Client: The target is ESX-1 secretion-associated protein, from Mycobacteroides. Every structure and every shift in binding discussed here is a computational model's prediction, not an observation.
Target sequence: MTDLLLQVDPEALLSFAQQLEGRADDLEAGLAAQRMKVESVVARAGSMYTKDGRVSPVFKPMGSAVDKALDKAEENVSALTKTLRNDAELLREFVAAHEEAERRAVDGWEAGELQVKPRGAVA
Starting binder sequence: SNLMLELMSVFLFVLLQSDSEEEAKDSAGKFKRFVQAFKEDFPDESSERSAELFQELLKKLRGSDFSDAKRRMVKALAKIERILEQ

Computed backbone of the complex, before any changes:
């Protein structure tokens, strides 16, 4: 039973590869959205305090921590998206190799058939 | 307004990026000091809803297992973001 899910359908493997790339795109879009939110929030909070005309010692350590967290998140997302896209590429390569192997097997049978009898009866 | 809630989501995001329990505790201390200073300077931007979410955030940090705390913080962040989208 389990073997039928993995052996039967190259089109399912290509669909899964597309899903992996879609997940990678979603992660990148999510990170971009998160960066915009974080930068907007920090800027608004800093702007409120700067109306006072003073640099808050509280905001500077927080800004540094936020920048570091964004860098780590970008590294993590980049590693994940690279893995997802590499896996999608490997799935496509596997399907292509499988289809080429089947094509060569079919060509071998057709070449043997042509050697044995004429094709004139096939429209 | 939602600015304090948005700041809490940013700080939760910062905590989630911590490499160790020690780094997370250091960031949480900075977050607490920031929240106190912000409440004093901008009391109208603080609300009972933000106080409730702050307590929920502190609950997510509780526990002896840093991996479990991170999983709980992911859920807390998703909840805060859903509230902010309303």
């Amino acid at each position: 039973m389990t073997d039928l899910l993995l052996q039967v359908d190259p089109e399912a493997l290509l669909s899964f590869a597309q899903q992996l790339e879609g997940r990678a795109d979603d992660l990148e879009a999510g990170l971009a959205a998160q960066r915009m939110k974080v930068e907007s929030v920090v800027a608004r909070a800093g702007s409120m305090y700067t109306k006072d005309g003073r640099v808050s010692p509280v905001f500077k350590p927080m800004g540094s921590a936020v920048d570091k967290a964004l860098d780590k998140a970008e590294e993590n997302v980049s590693a994940l998206t690279k893995t997802l896209r590499n896996d999608a590429e490997l799935l496509r390569e596997f399907v292509a190799a499988h289809e080429e192997a089947e094509r060569r097997a079919v060509d071998g049978w057709e070449a043997g058939e042509l050697q044995v009898k004429p094709r004139g009866a096939v429209a | 307004s939602n600015l304090m809630l948005e700041l809490m989501s940013v700080f939760l995001f910062v905590l989630l990026q911590s490499d160790s329990e020690e780094e997370a505790k250091d960031s949480a201390g900075k977050f607490k000091r920031f929240v106190q200073a912000f409440k004093e300077d901008f009391p109208d931007e603080s609300s009972e809803r933000s106080a409730e979410l702050f307590q929920e955030l502190l609950k997510k940090l509780r526990g002896s297992d840093f991996s479990d705390a991170k999983r709980r913080m992911v859920k807390a962040l998703a909840k805060i973001e859903r509230i902010l989208e309303q």

Client: Is the L7S/F13R/E23H candidate going to bind the target worse than the incumbent, which is for now the starting design? Leu7 and Phe13 sit on the binder's helix 1, Glu23 on its helix 2.

Consultant: Yes, far worse, according to the model, so the incumbent stays. There, Leu7 rests against target Val41 and Ala45, Phe13 covers target Gln34, Ala69, Leu70 and Ala73, and Glu23 forms salt bridges with target Lys68 and Lys72. The candidate gets no reliable placement, so it has no new contacts to read. Arginine's charge probably suits the mostly greasy patch under residue 13 poorly, but the three mutations can't be separated.

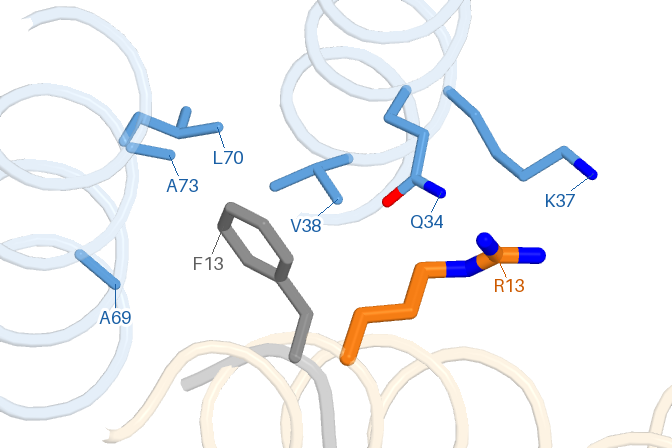
F13R in close-up, with the old side chain in gray, the new one in orange, and target residues Gln34, Lys37, Val38, Ala69, Leu70 and Ala73 in blue. In every panel, a dashed line is a polar contact in that particular model; the text counts only contacts that most of the models share.

Client: Is E6M/F34K/E81D an upgrade? These binder residues lie on helices 1, 2 and 4.

Consultant: No, a steep downgrade is predicted, and the incumbent is unchanged. Glu6 packs against target Val41 and forms a salt bridge with target Arg44, Phe34 covers target Val58, Phe59 and Met62, and Glu81 only grazes target Gln34 and Lys37. Again the model can't place the candidate with confidence. One plausible reason is that methionine has no charge to offer Arg44, though lysine at 34 changes the chemistry just as much.

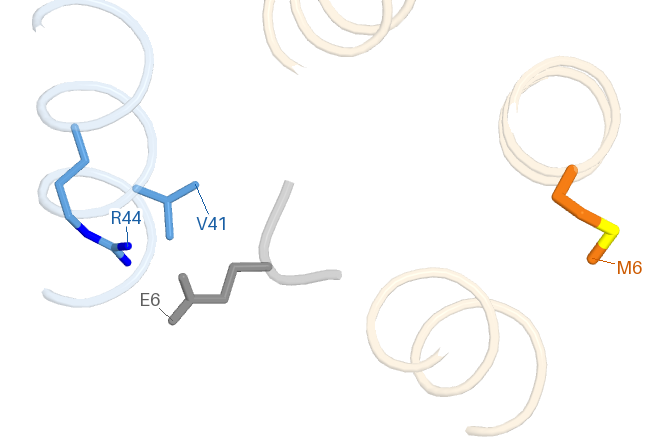
E6M in close-up, laid onto the earlier design's pose, with target residues Val41 and Arg44.

Client: Could L7V/F11Y/F13L, all on helix 1 of the binder, give it a tighter hold on the target?

Consultant: No, a looser hold is expected, and the incumbent stands. Val7 leaves target Val41 and Ala45 for Met62, while Tyr11 stays on Met62, as Phe11 does. Leu13 only brushes target Gln34 and Val38, giving up Ala69, Leu70 and Ala73. Elsewhere, Val10 gains Met62 and Glu45 loses Met48. Leucine is smaller than phenylalanine and has no ring, which may be why it covers less here, but the drop belongs to the set.

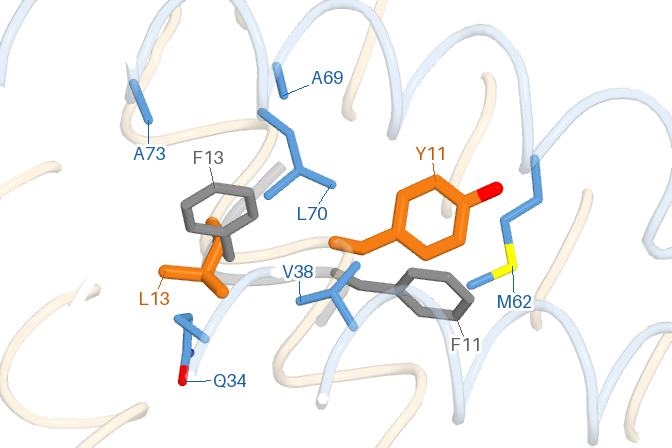
F13L and F11Y in close-up, with target residues Gln34, Val38, Met62, Ala69, Leu70 and Ala73.

Client: Does E6D/F13Y/F42A favour binding or disfavour it? Residues 6 and 13 are on the binder's helix 1, and Phe42 is in a loop.

Consultant: Disfavours it, by prediction, so nothing is carried forward. Asp6 keeps both the packing on target Val41 and the salt bridge with Arg44. Tyr13 holds on to Gln34 alone, and Ala42 loses target Met48 and Tyr49. Phe11, Gln17 and Glu45 each lose a contact too, while Val10, Lys30 and Phe31 gain Val66, Pro61 and Met62. Alanine is probably too small to replace phenylalanine at 42, but its share of the loss is unknown.

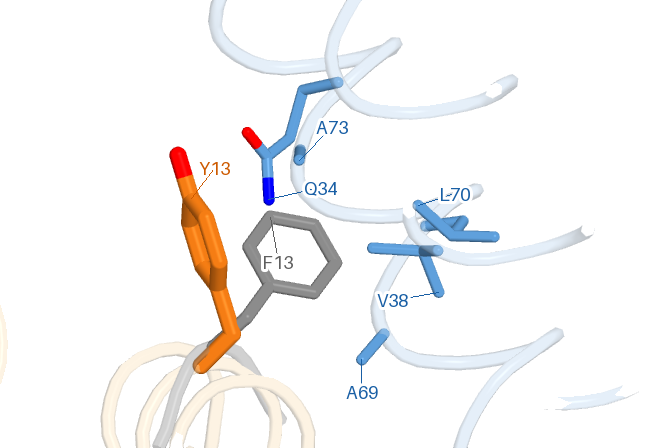
F13Y in close-up, with target residues Gln34, Val38, Ala69, Leu70 and Ala73.

Client: Determine whether the F34Y variant retains, exceeds, or falls short of the binding of the incumbent. This is a single mutation on the binder's helix 2.

Consultant: It exceeds it in the prediction, and Tyr34 is carried forward. The ring keeps target Val58, Phe59 and Met62 and adds Ala45 and Tyr49, and the side chain hydrogen-bonds to the backbone of Ala45. Val10, Lys30 and Phe31 gain Val66, Pro61 and Met62, while Glu45 loses Met48. Tyrosine probably helps by keeping the aromatic ring and adding a polar hydroxyl.

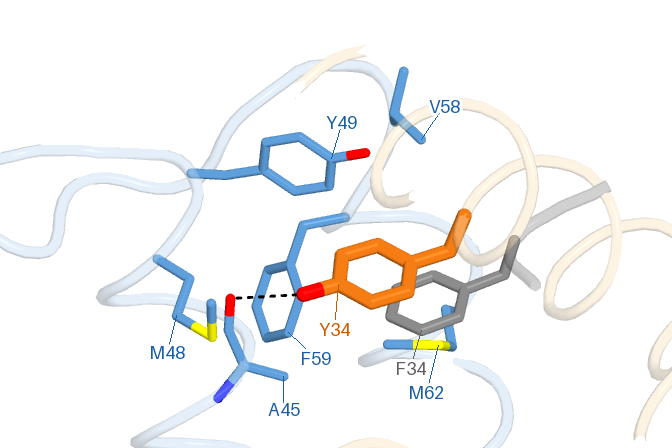
F34Y in close-up, with target residues Ala45, Met48, Tyr49, Val58, Phe59 and Met62.

Client: Indicate whether F13W/Q36K/F42L raises, lowers, or preserves binding to the target. The binder residues are on helix 1, on helix 2 and in the loop after it.

Consultant: The model says it lowers it, so the incumbent keeps Phe13, Gln36 and Phe42. Trp13 retains all of Phe13's contacts and adds target Val38. Residue 36 has no steady contact before or after. Leu42 loses target Met48, Val10 loses Val66, and Gln17 loses Ala73. The wider contact at 13 doesn't explain the drop, and the set leaves the cause open.

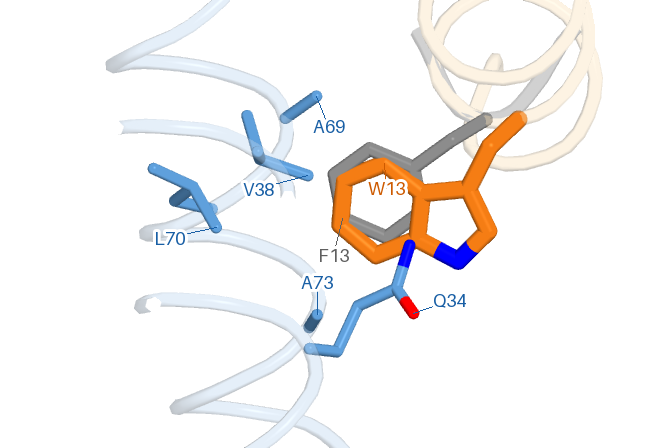
F13W in close-up, with target residues Gln34, Val38, Ala69, Leu70 and Ala73.

Client: Is the F31L/F38V/D41N variant, with all three mutations on the binder's helix 2, going to bind the target worse?

Consultant: Yes, far worse, as modelled, and the incumbent remains. Phe31 packs on target Met62 and Val66, but Leu31 finds no steady partner. Phe38 touches Met48 and its backbone hydrogen-bonds to Tyr49; Val38 of the binder moves to Phe59 instead. Residue 41 merely grazes the target, near Tyr49 as aspartate and near Thr50 as asparagine. Val10 and Lys30 also lose Val66 and Pro61. The lost contacts fit the drop without showing which mutation matters most.

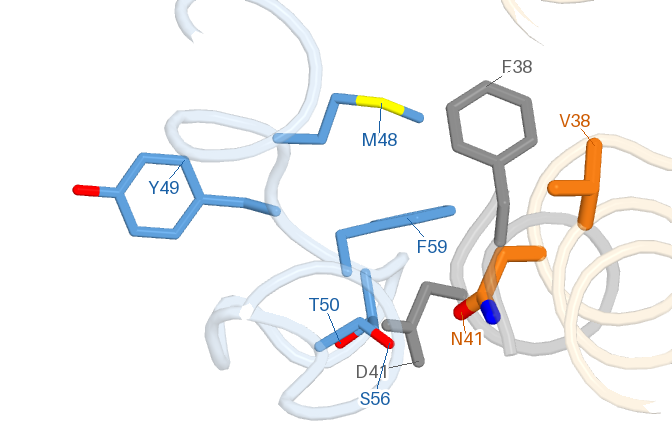
F38V and D41N in close-up, with target residues Met48, Tyr49, Thr50, Ser56 and Phe59.

Client: Is F13W/F31I/A37H an upgrade? Residue 13 is on the binder's helix 1, and the other two are on helix 2.

Consultant: Yes, a predicted upgrade, and all three mutations join Tyr34 in the incumbent. Trp13 again keeps Phe13's contacts and adds target Val38. Ile31 loses Met62 and Val66. His37 stays on Val58 but gives up the backbone hydrogen bond to Tyr49. Asp19 gains packing on Lys72, while Val10, Gln17 and Glu23 each lose a contact. Tryptophan's larger aromatic surface may help at 13, but no variant here isolates it.

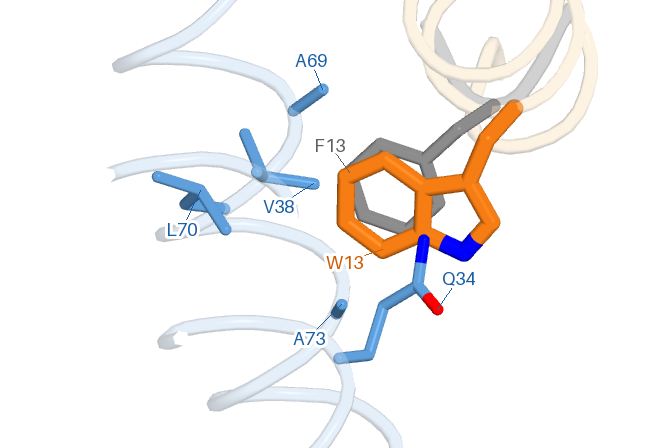
F13W in close-up, with target residues Gln34, Val38, Ala69, Leu70 and Ala73.

Client: Could E23D/R33F/Y34A, again on the binder's helix 2, give it a tighter hold on the target?

Consultant: No, the computed hold is looser, and the incumbent is kept. Asp23 makes a salt bridge with target Lys68, which Glu23 only grazes, and Phe33 settles on Pro61. Lys30 gains Ala65. Ala34, however, just skims Val58, where Tyr34 covers Tyr49, Val58, Phe59 and Met62. The likeliest reason is that alanine is too small for this spot, though the three changes come together.

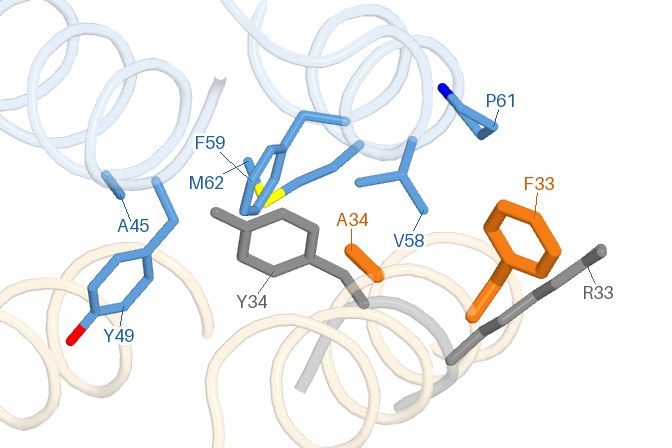
Y34A and R33F in close-up, with target residues Ala45, Tyr49, Val58, Phe59, Pro61 and Met62.

Client: Does L7E/Q17V/R33H favour binding or disfavour it? Two of these binder residues are on helix 1 and the third is on helix 2.

Consultant: It strongly disfavours it in the prediction, so the incumbent holds. Leu7 packs on target Val41 and Ala45, Gln17 on Ala69, and Arg33 barely reaches Val58. The model offers no dependable pose for the candidate. Glutamate's charge against the greasy Val41 and Ala45 is a reasonable suspect, but not an isolated one.

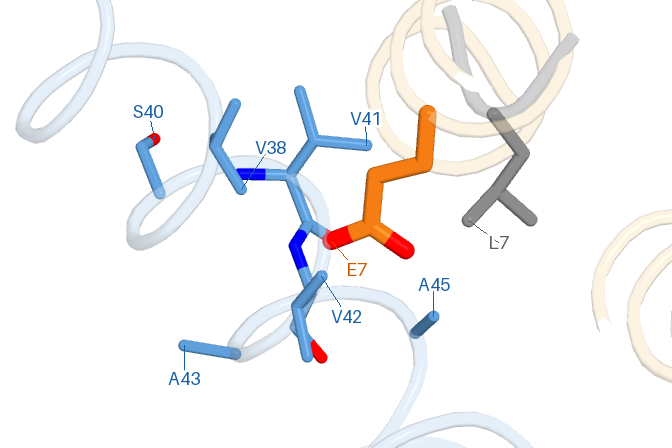
L7E in close-up, laid onto the earlier design's pose, with target residues Val38, Ser40, Val41, Val42, Ala43 and Ala45.

Client: Determine whether the V14A/F38V/S47E variant retains, exceeds, or falls short of the incumbent's binding. The binder residues sit on helices 1, 2 and 3.

Consultant: It exceeds it, by prediction, and all three mutations are carried forward. Ala14 only grazes target Val66 and Ala69, where Val14 packs on both and on Ala65. Val38 of the binder swaps Phe38's contacts with Met48 and the Tyr49 backbone for packing on Tyr49. Glu47 packs on Tyr49 and hydrogen-bonds with it, where Ser47 has no steady contact. Leu3 gains Tyr49, and Val10 and Phe11 gain Val66. Glutamate's longer polar side chain may help it engage Tyr49, but the gain belongs to the trio.

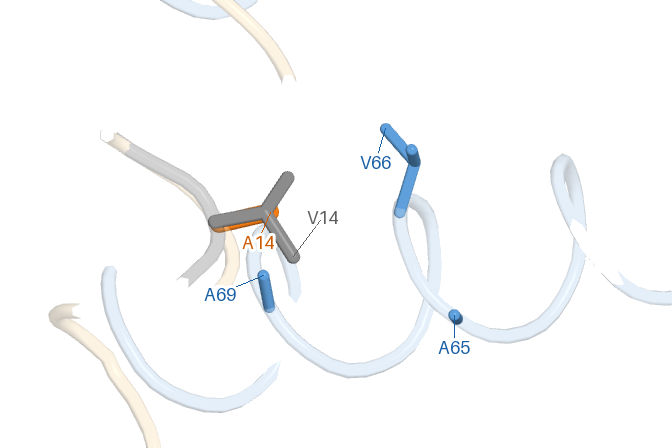
V14A in close-up, with target residues Ala65, Val66 and Ala69.

Client: Indicate whether Q17K/D19I/E81D raises, lowers, or preserves binding to the target. Gln17 ends the binder's helix 1, Asp19 is in the next loop, and Glu81 is on helix 4.

Consultant: It lowers it sharply in the model, and the incumbent stays. The whole pose shifts. Lys17 trades target Ala69 for Leu27, Ala73 and Val77, with a backbone hydrogen bond to Asn76. Ile19 loses the salt bridge with Lys72, and Asp81 loses a light touch on Lys37. Leu3 exchanges Tyr49 for Val41, Ala45 and Phe59, while Leu7 loses Ala45 and Val10 loses Val41. Isoleucine has no charge to pair with Lys72, which may contribute.

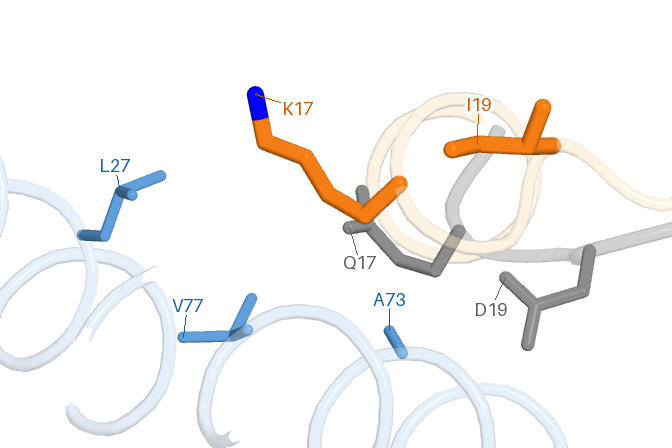
Q17K and D19I in close-up, with the old binder laid onto the new pose and target residues Leu27, Ala73 and Val77.

Client: Is the Q17D variant, this time a lone mutation, going to bind the target worse?

Consultant: Yes, far worse, the model predicts, so Gln17 stays. Gln17 packs on target Ala69, and with aspartate there the model no longer settles on a trustworthy pose. Since nothing else changes, the loss traces to this mutation. Aspartate is shorter than glutamine and charged, which probably suits contact with an alanine less well.

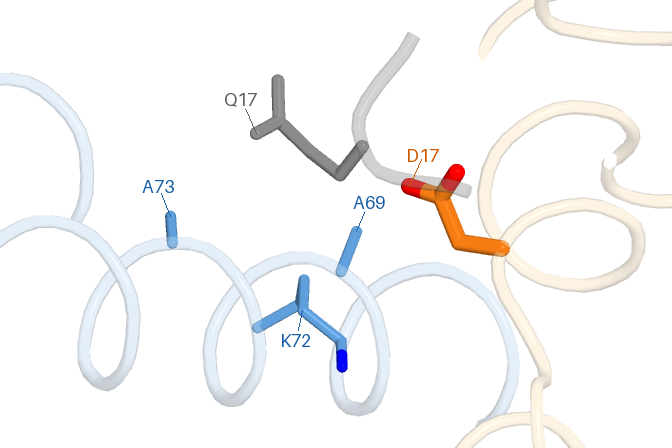
Q17D in close-up, laid onto the earlier design's pose, with target residues Ala69, Lys72 and Ala73.

Client: Is Y34I, another single mutation on the binder's helix 2, an upgrade?

Consultant: No, a severe downgrade is predicted, and Tyr34 remains. Ile34 keeps target Val58 and Met62 but loses Phe59. The pose shifts as well, and Val10 and Phe11 both lose Val66. Isoleucine is greasy but has no aromatic ring, so greasiness alone seems not to be enough here.

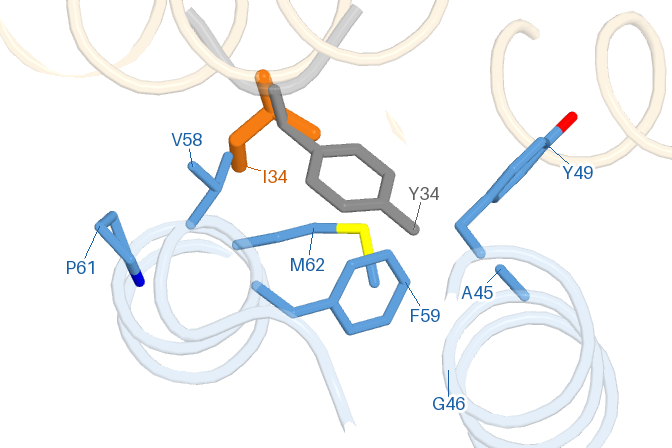
Y34I in close-up, with target residues Ala45, Gly46, Tyr49, Val58, Phe59, Pro61 and Met62.

Client: Could K30F/E47Q/E81K give the binder a tighter hold on the target? The residues are on helices 2, 3 and 4.

Consultant: No, a much looser hold is expected, and the incumbent is unchanged. Lys30 packs on target Pro61, Glu47 packs on and hydrogen-bonds with Tyr49, and Glu81 barely meets Lys37. The candidate has no pose worth trusting, so the contacts can't say which replacement does the harm.

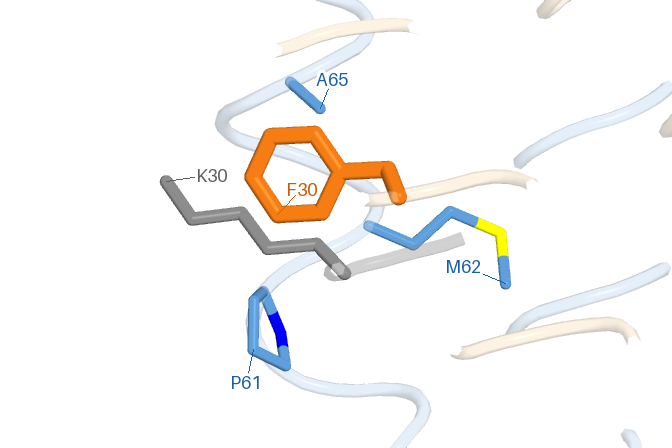
K30F in close-up, with target residues Pro61, Met62 and Ala65.

Client: Does W13M/S27V/I31W favour binding or disfavour it? Residue 13 is on the binder's helix 1, and 27 and 31 are on helix 2.

Consultant: It strongly disfavours it, as computed, so Trp13, Ser27 and Ile31 stay. Met13 keeps target Ala69 and Leu70 but loses Gln34, Val38 and Ala73. Residue 27 grazes Ala65 either way, and Trp31 gains Met62. Gln17 and Tyr34 pick up contacts, but Phe11 loses Val66, and the hydrogen bonds from His37 to Ser56 and from Glu47 to Tyr49 disappear. Methionine lacks tryptophan's broad aromatic surface, which may explain the thinner coverage at 13.

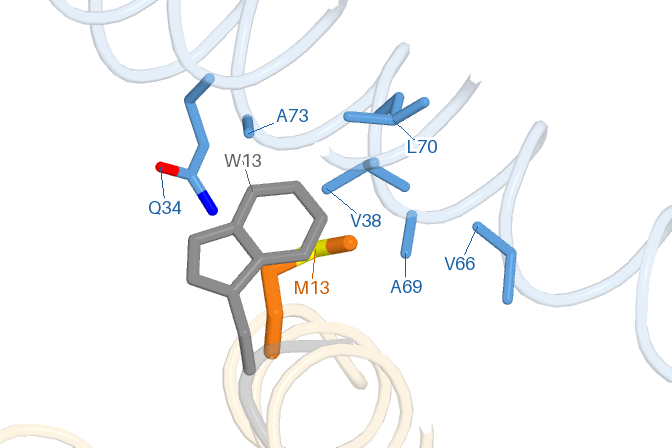
W13M in close-up, with target residues Gln34, Val38, Val66, Ala69, Leu70 and Ala73.

Client: Determine whether the F42L variant, a single change in the binder's loop, retains, exceeds, or falls short of the incumbent's binding.

Consultant: It roughly retains it in the prediction, and with no gain the incumbent keeps Phe42. Leu42 still packs on target Tyr49 but lets go of Thr50, while Tyr34 gains Ser56. Leucine is probably greasy and large enough to stand in for phenylalanine here.

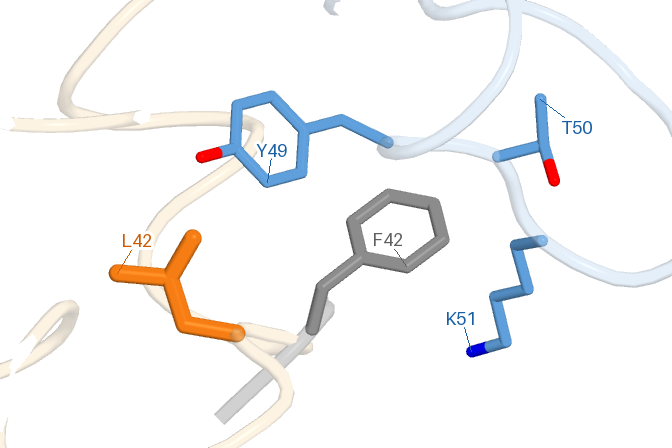
F42L in close-up, with target residues Tyr49, Thr50 and Lys51.

Client: Indicate whether M4I/F11W/E47K raises, lowers, or preserves binding to the target. Two of these binder residues are on helix 1 and one is on helix 3.

Consultant: It lowers it greatly, by prediction, and the incumbent stands. Ile4 loses target Tyr49, Trp11 loses Met62 and Val66, and Lys47 loses both its packing and its hydrogen bond with Tyr49. Leu3, Lys30 and His37 lose contacts too. Leu7 gains Met62, and Glu81 gains a salt bridge with Lys37, evidently too little to compensate. Tryptophan may be too bulky for position 11, but all three replacements lose their contacts.

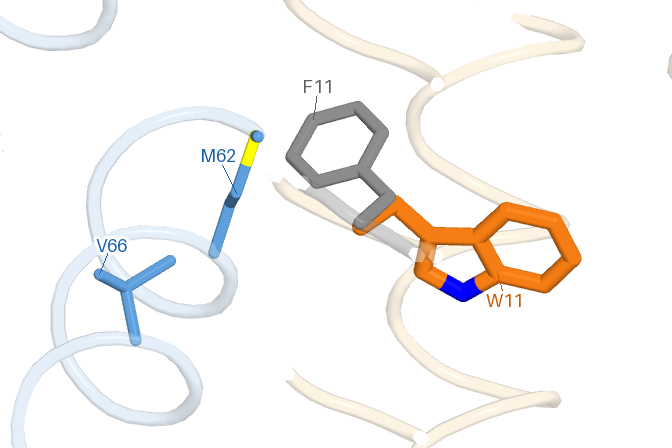
F11W in close-up, with target residues Met62 and Val66.

Client: Is the M4Q/V10S/Q17D variant, with all its mutations on the binder's helix 1, going to bind the target worse?

Consultant: Yes, far worse, in the model's estimate, so the incumbent is kept. Met4 packs on target Tyr49, Val10 on Val38, Val41 and Val66, and Gln17 on Ala69. No credible pose emerges for the candidate. Q17D alone is already predicted to be very damaging, so the other two can't be judged from this result.

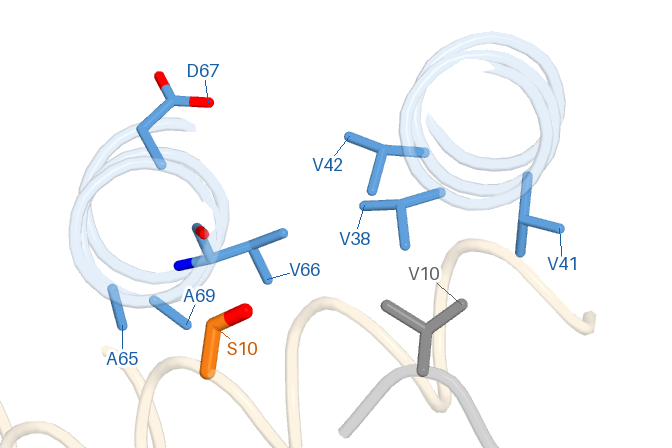
V10S in close-up, laid onto the earlier design's pose, with target residues Val38, Val41, Val42, Ala65, Val66, Asp67 and Ala69.

Client: Which design is the best overall?

Consultant: The V14A/F38V/S47E candidate, which also carries F13W, F31I, F34Y and A37H. It is predicted to bind far better than the starting design.
Final binder sequence: SNLMLELMSVFLWALLQSDSEEEAKDSAGKIKRYVQHVKEDFPDESEERSAELFQELLKKLRGSDFSDAKRRMVKALAKIERILEQ

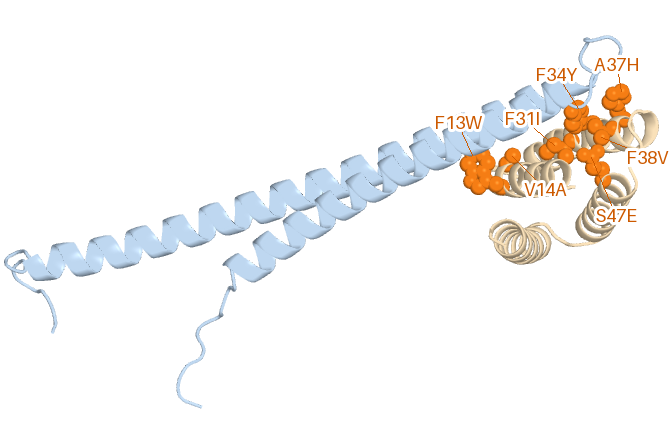
The whole final complex, with the target in pale blue, the binder in pale orange, and the side chains that differ from the start as orange spheres.

Client: So what does this target want from a binder?

Consultant: The predictions favor a greasy helix 1. Leu3, Leu7, Val10 and Phe11 line target residues from Val38 to Tyr49, plus Met62 and Val66, and every set that alters 7, 10 or 11 does worse, though none isolates them. Position 13 wants a large aromatic: tryptophan covers most, while arginine, leucine, tyrosine and methionine all appear in losing sets. Tryptophan also appears in one, so its benefit is likely rather than proven.

Position 34 gives the clearest lesson. Tyrosine beats phenylalanine and isoleucine fails badly, each as a single change, so keep an aromatic ring with a hydroxyl. The hydrogen bond to Ala45 is absent from the final interface, so the ring's packing on Val58, Phe59 and Met62 may matter more.

Around that core, acids suit the target's basic residues: Glu6 pairs with Arg44 and Asp19 with Lys72. Glu47 engages Tyr49, and sets that replace it with glutamine or lysine do far worse, again in company. Position 42 accepts phenylalanine or leucine, while alanine loses its contacts. Avoid aspartate at 17, which is harmful by itself, and be wary of placing charge at 7 or 13.